User: The target is a DUF4189 domain-containing protein from Stenotrophomonas.

Target sequence: MKRRLLDPMRVRGILAFALMMAGVAGAQDAPAGLPPPGTMSAQMPEGVEMFFSMAVSDADQQVSQNMGMSAAEARIRSLQECNGKHKGCVELVTFPLRNHCMGIAVDKKAKPNVRALFVNVAESTKTKPGELAAKSLEQCKAGGGAKCESQNDYCF

Starting binder: MSDDIYQNIEKAYLKFMAEYIKAKDPSVTEELIEAVIELYEDGELEVEDFSEEGLREILRAVAEALAQ

Reply: All the structures and binding effects discussed here are computed predictions, with nothing measured in a lab.

User: What do the replacements Y13E and E19Q do to the binder?

Reply: The modelled interaction gets much weaker. In the starting binder's first helix, Tyr13 rests against target Met40, Met50 and Met67, and Glu19 forms a salt bridge with target Arg77. The mutant cannot be placed reliably. A charge among methionines is probably costly, but the two replacements are not separated.

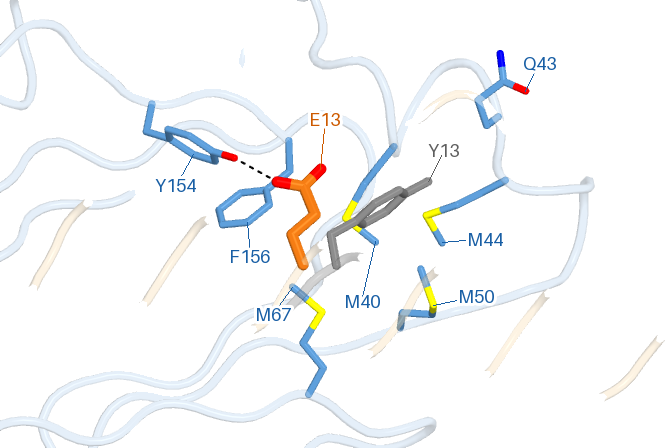
Y13E beside target Met40, Met50 and Met67, with the old side chain gray, the new one orange and target residues blue. Each close-up shows one of several predicted models, with close polar atoms joined by dashes; the text goes by what most predictions agree on, which may be fewer bonds.

User: What about A12P with Y13H?

Reply: The modelled interface deteriorates sharply from the start. Binder Ala12 and Tyr13 both originally touch target Met67, while the mutant has no dependable placement. Proline may disrupt the first helix, and histidine may be too polar for this patch.

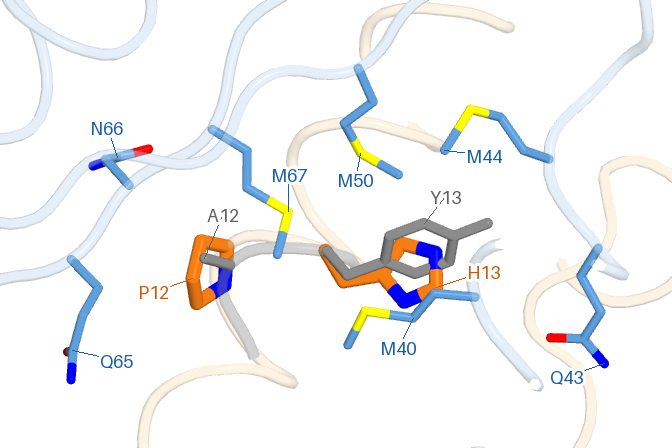
A12P and Y13H near target Met40, Met50, Gln65 and Met67.

User: And I9K with E64Q?

Reply: This mutant has a far weaker modelled interaction, and its position is uncertain. Binder Ile9 originally meets target Phe52 and Phe156, whereas binder Glu64, in the third helix, has no regular partner. Burying lysine's charge against those rings is the likelier problem.

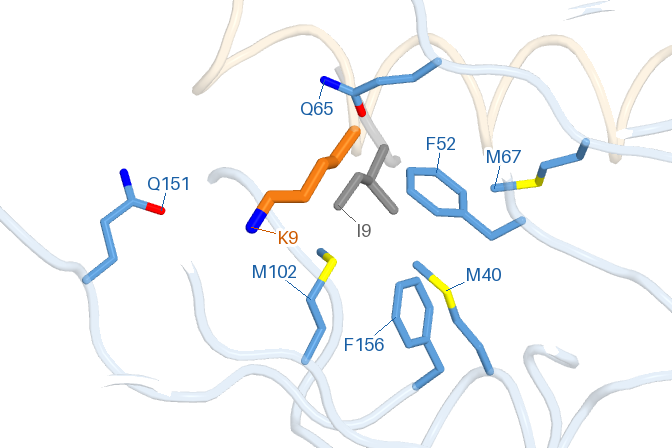
I9K with target Phe52, Met102 and Phe156.

User: How do I9M and I58L fare?

Reply: The modelled interface holds about level, so the start remains the best design so far. Binder Met9 keeps both phenylalanine contacts and adds target Leu34, Met102 and Tyr154, while binder Leu58 grazes target Ala22. Contacts elsewhere with target Val63 and Gln43 drop away. Position 9 seems to tolerate another hydrophobic side chain.

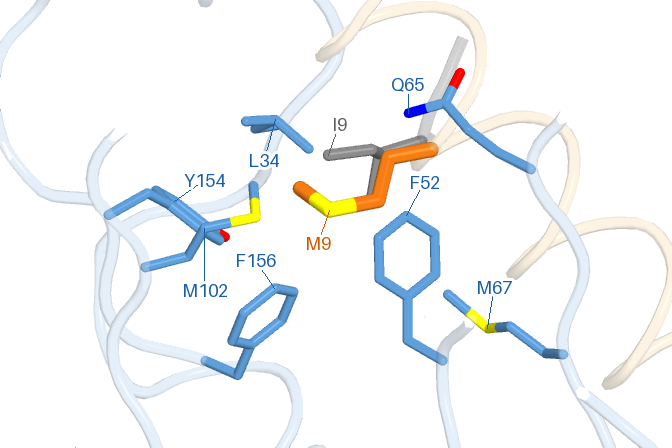
I9M among target Leu34, Phe52, Met102, Tyr154 and Phe156.

User: What happens with A12Q and L39F?

Reply: The modelled interaction is essentially unchanged, although the binder shifts. Its Gln12 touches target Met67 as alanine does. In its second helix, Phe39 retains leucine's contact with target Leu6 but loses target Val11.

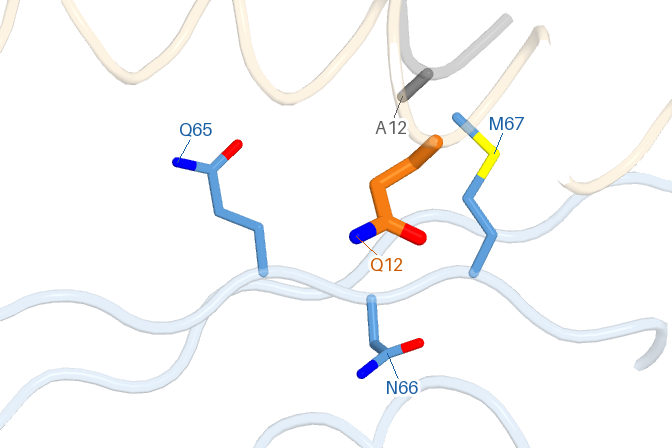
A12Q beside target Gln65, Asn66 and Met67.

User: And E10A with Y20K?

Reply: The modelled interface deteriorates. In the binder's first helix, Tyr20 covers target Pro45, Val48 and Met69, but lysine only brushes Met69. Binder Ala10 settles against target Leu34, which glutamate hardly reaches. Losing the ring from a hydrophobic patch may be the cost, though either replacement could contribute.

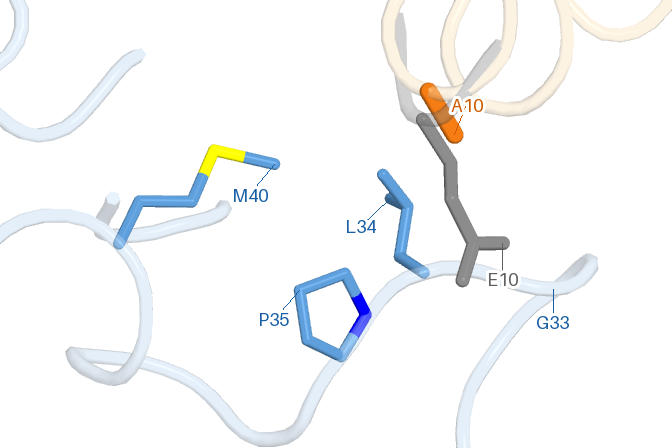
E10A near target Gly33, Leu34, Pro35 and Met40.

User: What do M1E and Y6R give?

Reply: A weaker modelled interaction. Binder Met1 lies against target Val56, Val63 and Leu117 and makes a backbone hydrogen bond with target Gln61; glutamate merely skims target Lys108. The binder shifts, and its Arg6 keeps tyrosine's hydrogen bond to target Asn152 but loses target Met102, Ile104 and Tyr154. Both charged side chains appear to sacrifice hydrophobic packing.

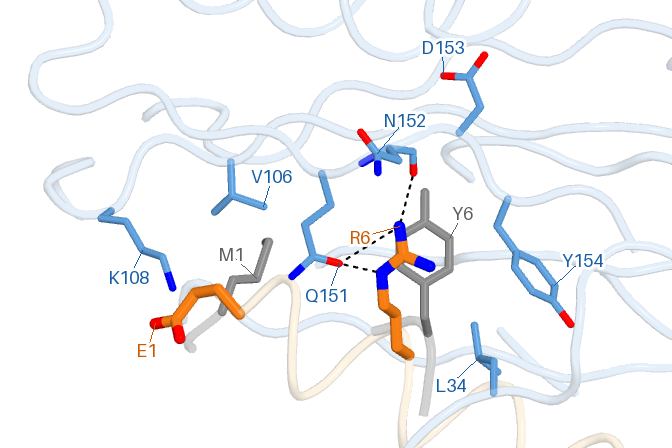
M1E and Y6R with target Leu34, Lys108, Gln151 and Asn152.

User: How about F16Y and A65V?

Reply: The modelled interface neither improves nor deteriorates appreciably. Binder Tyr16 keeps phenylalanine's contacts with target Met50, Met67, Gly68 and Met69, losing Val48 but hydrogen bonding to the Met69 backbone. Binder Val65, like alanine, meets target Ile14.

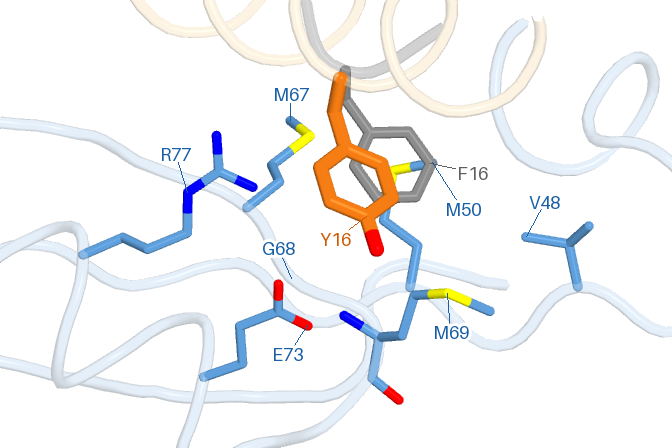
F16Y beside target Val48, Met50, Met67 and Met69.

User: What about D42E and E48F?

Reply: The modelled interaction stays about as strong. Neither original residue has a consistent target partner. Binder Glu42 now grazes target Arg4, and Phe48 in the binder's loop reaches target Ala27 and Ala30, without evident benefit.

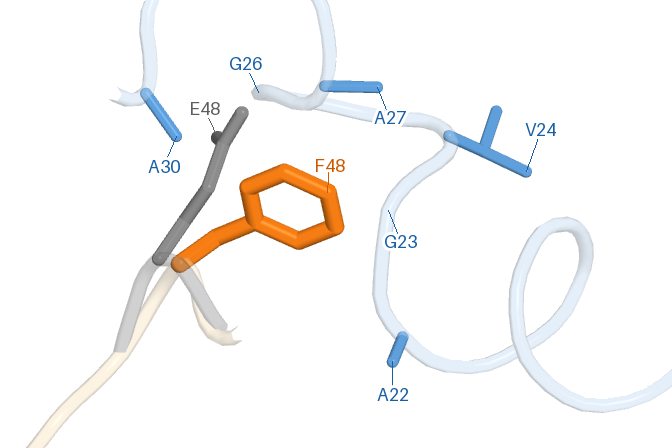
E48F near target Val24, Ala27 and Ala30.

User: And F16M with F50W?

Reply: There is little change in the modelled interaction. Binder Met16 holds the same patch as phenylalanine, apart from target Val48, suggesting that a ring is optional here. In the binder's loop, Trp50 keeps target Pro35 but loses target Gln43.

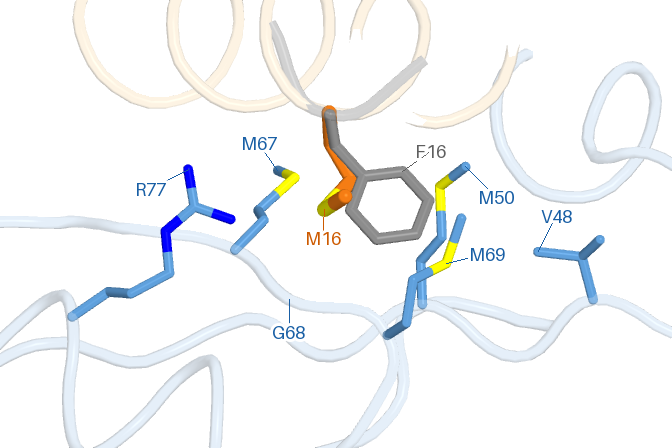
F16M with target Val48, Met50, Met67 and Met69.

User: What if F50W comes with Y6L?

Reply: The modelled interaction gets weaker. Binder Leu6 retains only target Leu34, giving up Met102, Ile104, Gln151, Tyr154 and the hydrogen bond to Asn152. Binder Trp50 behaves as in the previous mutant, which points to the loss of tyrosine's reach and hydroxyl as the likely cause.

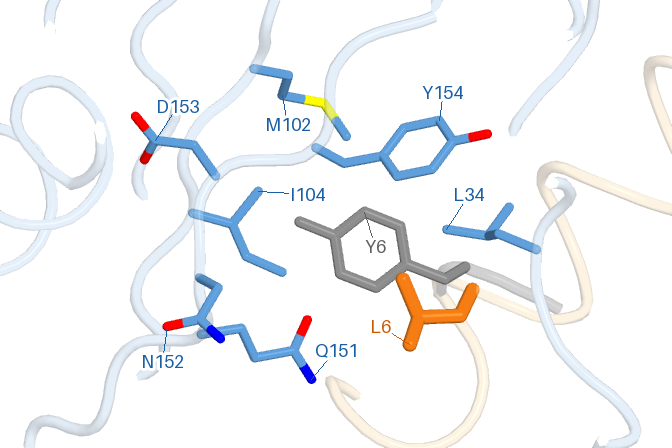
Y6L among target Leu34, Met102, Ile104 and Tyr154.

User: How do E41D and E44D compare?

Reply: The modelled interface is comparable to the start, still the best design so far. Binder position 41 loses its salt bridge to target Lys2, while position 44 goes from skimming target Leu15 to pairing with target Arg12. The two may cancel.

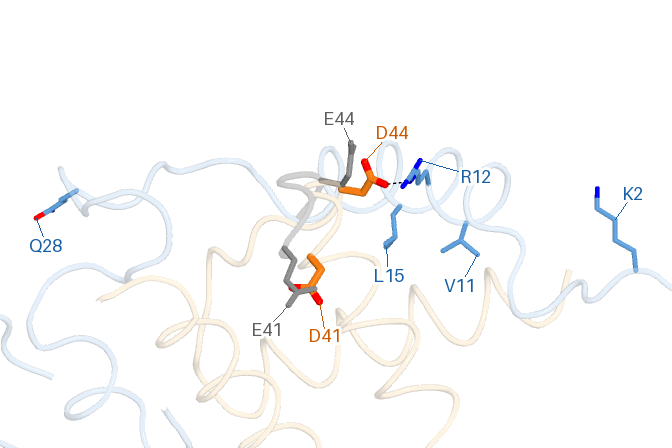
E41D and E44D near target Lys2, Arg12 and Leu15.

User: What happens with D42S and E46K?

Reply: The modelled interface improves greatly, making this the best design so far, and both replacements carry forward. Neither position, in the second helix and following loop, holds a steady target contact before or after. Elsewhere, binder Glu10 gains a hydrogen bond to target Tyr154 and binder Val47 meets target Met40. Target Arg77 loses both its salt bridge with binder Glu19 and its proximity to the like-charged binder Lys15. Reducing the binder's negative charge may help indirectly, but the contacts offer no direct explanation.

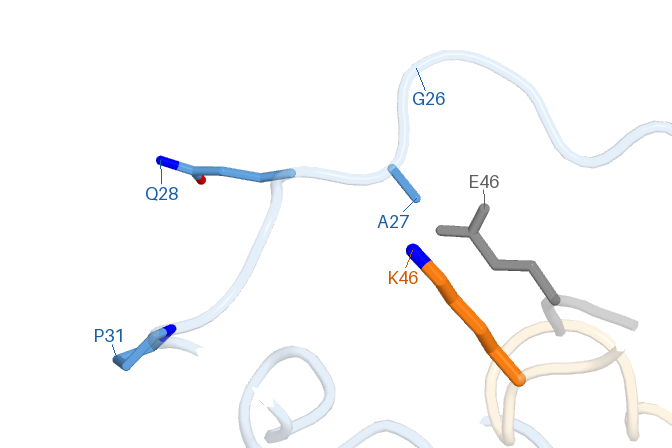
E46K with target Gly26, Ala27, Gln28 and Pro31.

User: On that design, what do F50V and A61V do?

Reply: They make the modelled interaction weaker. Binder Phe50 only brushes target Gln43, whereas Val50 bonds to it through the backbone, and binder Glu48 loses its own such bond. In the third helix, binder Val61 presses on target Ile14 and Ala18, where alanine scarcely touches Ile14. These contacts do not clearly explain the decline.

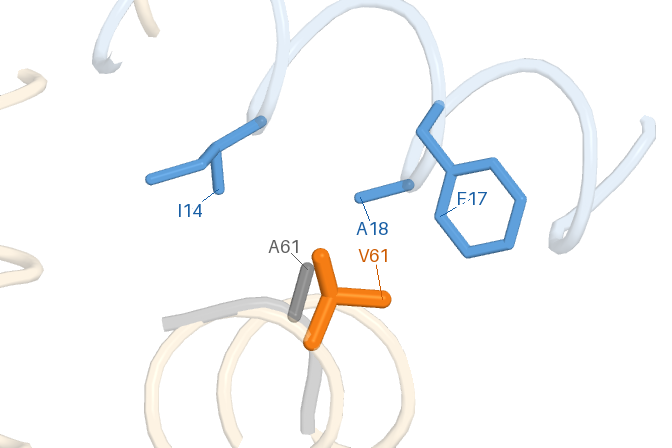
A61V beside target Ile14, Phe17 and Ala18.

User: And E10Q with Y13F?

Reply: The modelled interface deteriorates severely. Binder Gln10 touches target Pro35 and Met40 but lacks glutamate's hydrogen bond to target Tyr154. Binder Phe13 keeps the methionine contacts and adds target Met44 and Leu97, but lacks tyrosine's bond to target Gln43. Binder Val47 also loses its hold on target Met40 and Gln43. Any of these losses could matter.

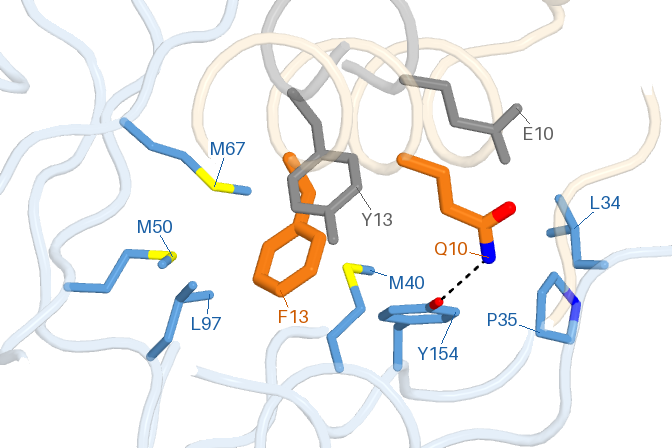
E10Q and Y13F among target Pro35, Met40, Leu97 and Tyr154.

User: What about Y13F with F50M?

Reply: The modelled interaction is far weaker than in the best design so far. Binder Phe13 again trades the bond to target Gln43 for contact with Leu97, and binder Met50, like phenylalanine, hardly engages. The binder shifts, its Leu45 leaving target Leu15 and its Val47 leaving target Met40 and Gln43. A loosened loop may be responsible.

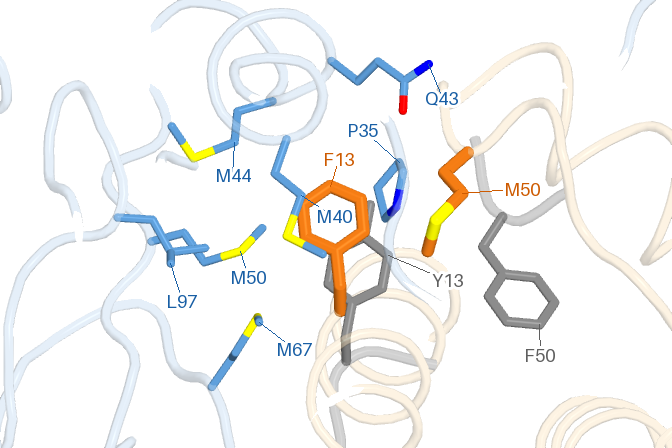
Y13F and F50M with target Pro35, Met40, Gln43 and Leu97.

User: How do E31K and A65G fare?

Reply: The modelled interface stays much the same, and neither is kept. Binder position 31 swaps a glancing contact with target Met1 for one with target Leu5. Binder Gly65 only skims target Arg10 and Ile14, so alanine's firmer contact with Ile14 seems dispensable.

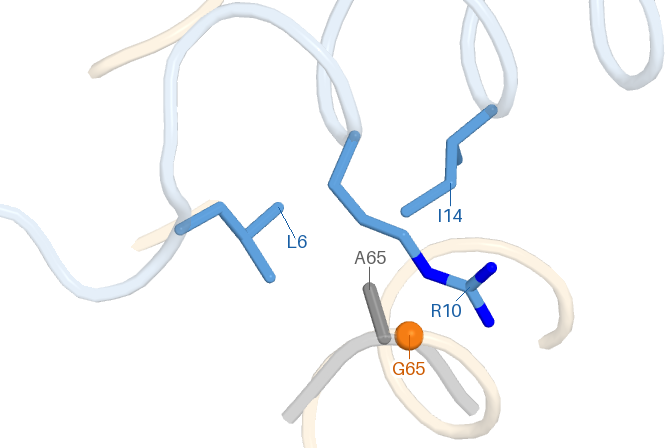
A65G near target Leu6, Arg10 and Ile14.

User: And Y13F with S42D?

Reply: The modelled interaction gets stronger, and both replacements are kept. Binder Phe13 gives up tyrosine's hydrogen bond but nestles against target Met40, Gln43, Met44, Met50, Met67 and Leu97. Unlike serine, the restored binder Asp42 forms a salt bridge with target Arg4, and binder Glu38 now does too. Since Y13F also appears in two much poorer mutants, its effect probably depends on its companions, and neither replacement earns the credit alone.

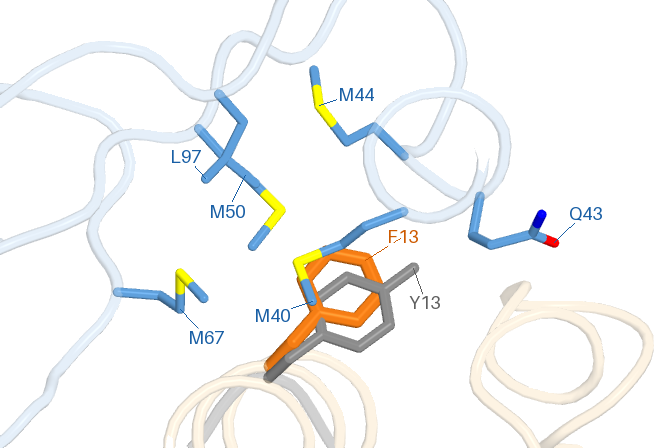
Y13F among target Met40, Gln43, Met44, Met50, Met67 and Leu97.

User: Which design is best overall?

Reply: That one, with a modelled interaction far stronger than the start's and a confidently predicted interface. With position 42 back to aspartate, it differs from the start only by Y13F and E46K.

Final binder: MSDDIYQNIEKAFLKFMAEYIKAKDPSVTEELIEAVIELYEDGELKVEDFSEEGLREILRAVAEALAQ

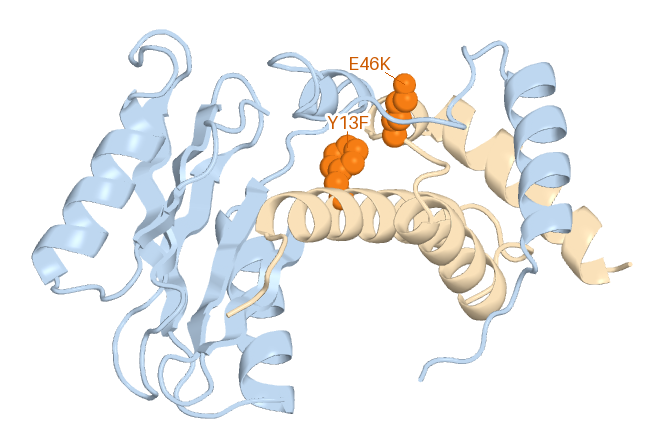
The final complex, with the target pale blue, the binder pale orange and the Y13F and E46K side chains as orange spheres.

User: What does this target want from a binder?

Reply: The predictions favor a hydrophobic face along the binder's first helix. Tyr6 combines broad packing around target Met102, Ile104 and Tyr154 with hydrogen bonds to the target backbone. Binder position 9 suits isoleucine or methionine against target Phe52 and Phe156. The target's methionine-rich patch takes tyrosine or, in some settings, phenylalanine at binder position 13, and phenylalanine, tyrosine or methionine at 16. Binder Met1 and Tyr20 extend the packing at either end.

Around that face, the best model pairs binder Glu10 with target Tyr154, binder Asp3 with target Lys108, and binder Glu38 and Asp42 with target Arg4. It also holds binder Val47 against target Met40 and retains binder Lys46, whose role is unexplained.

The predictions disfavor mutants with charges at binder positions 1, 6, 9, 13 or 20, leucine at 6, or proline at 12 alongside histidine at 13, and extra peripheral contacts often bring nothing. Because the replacements come in pairs, these preferences at single positions remain inferences.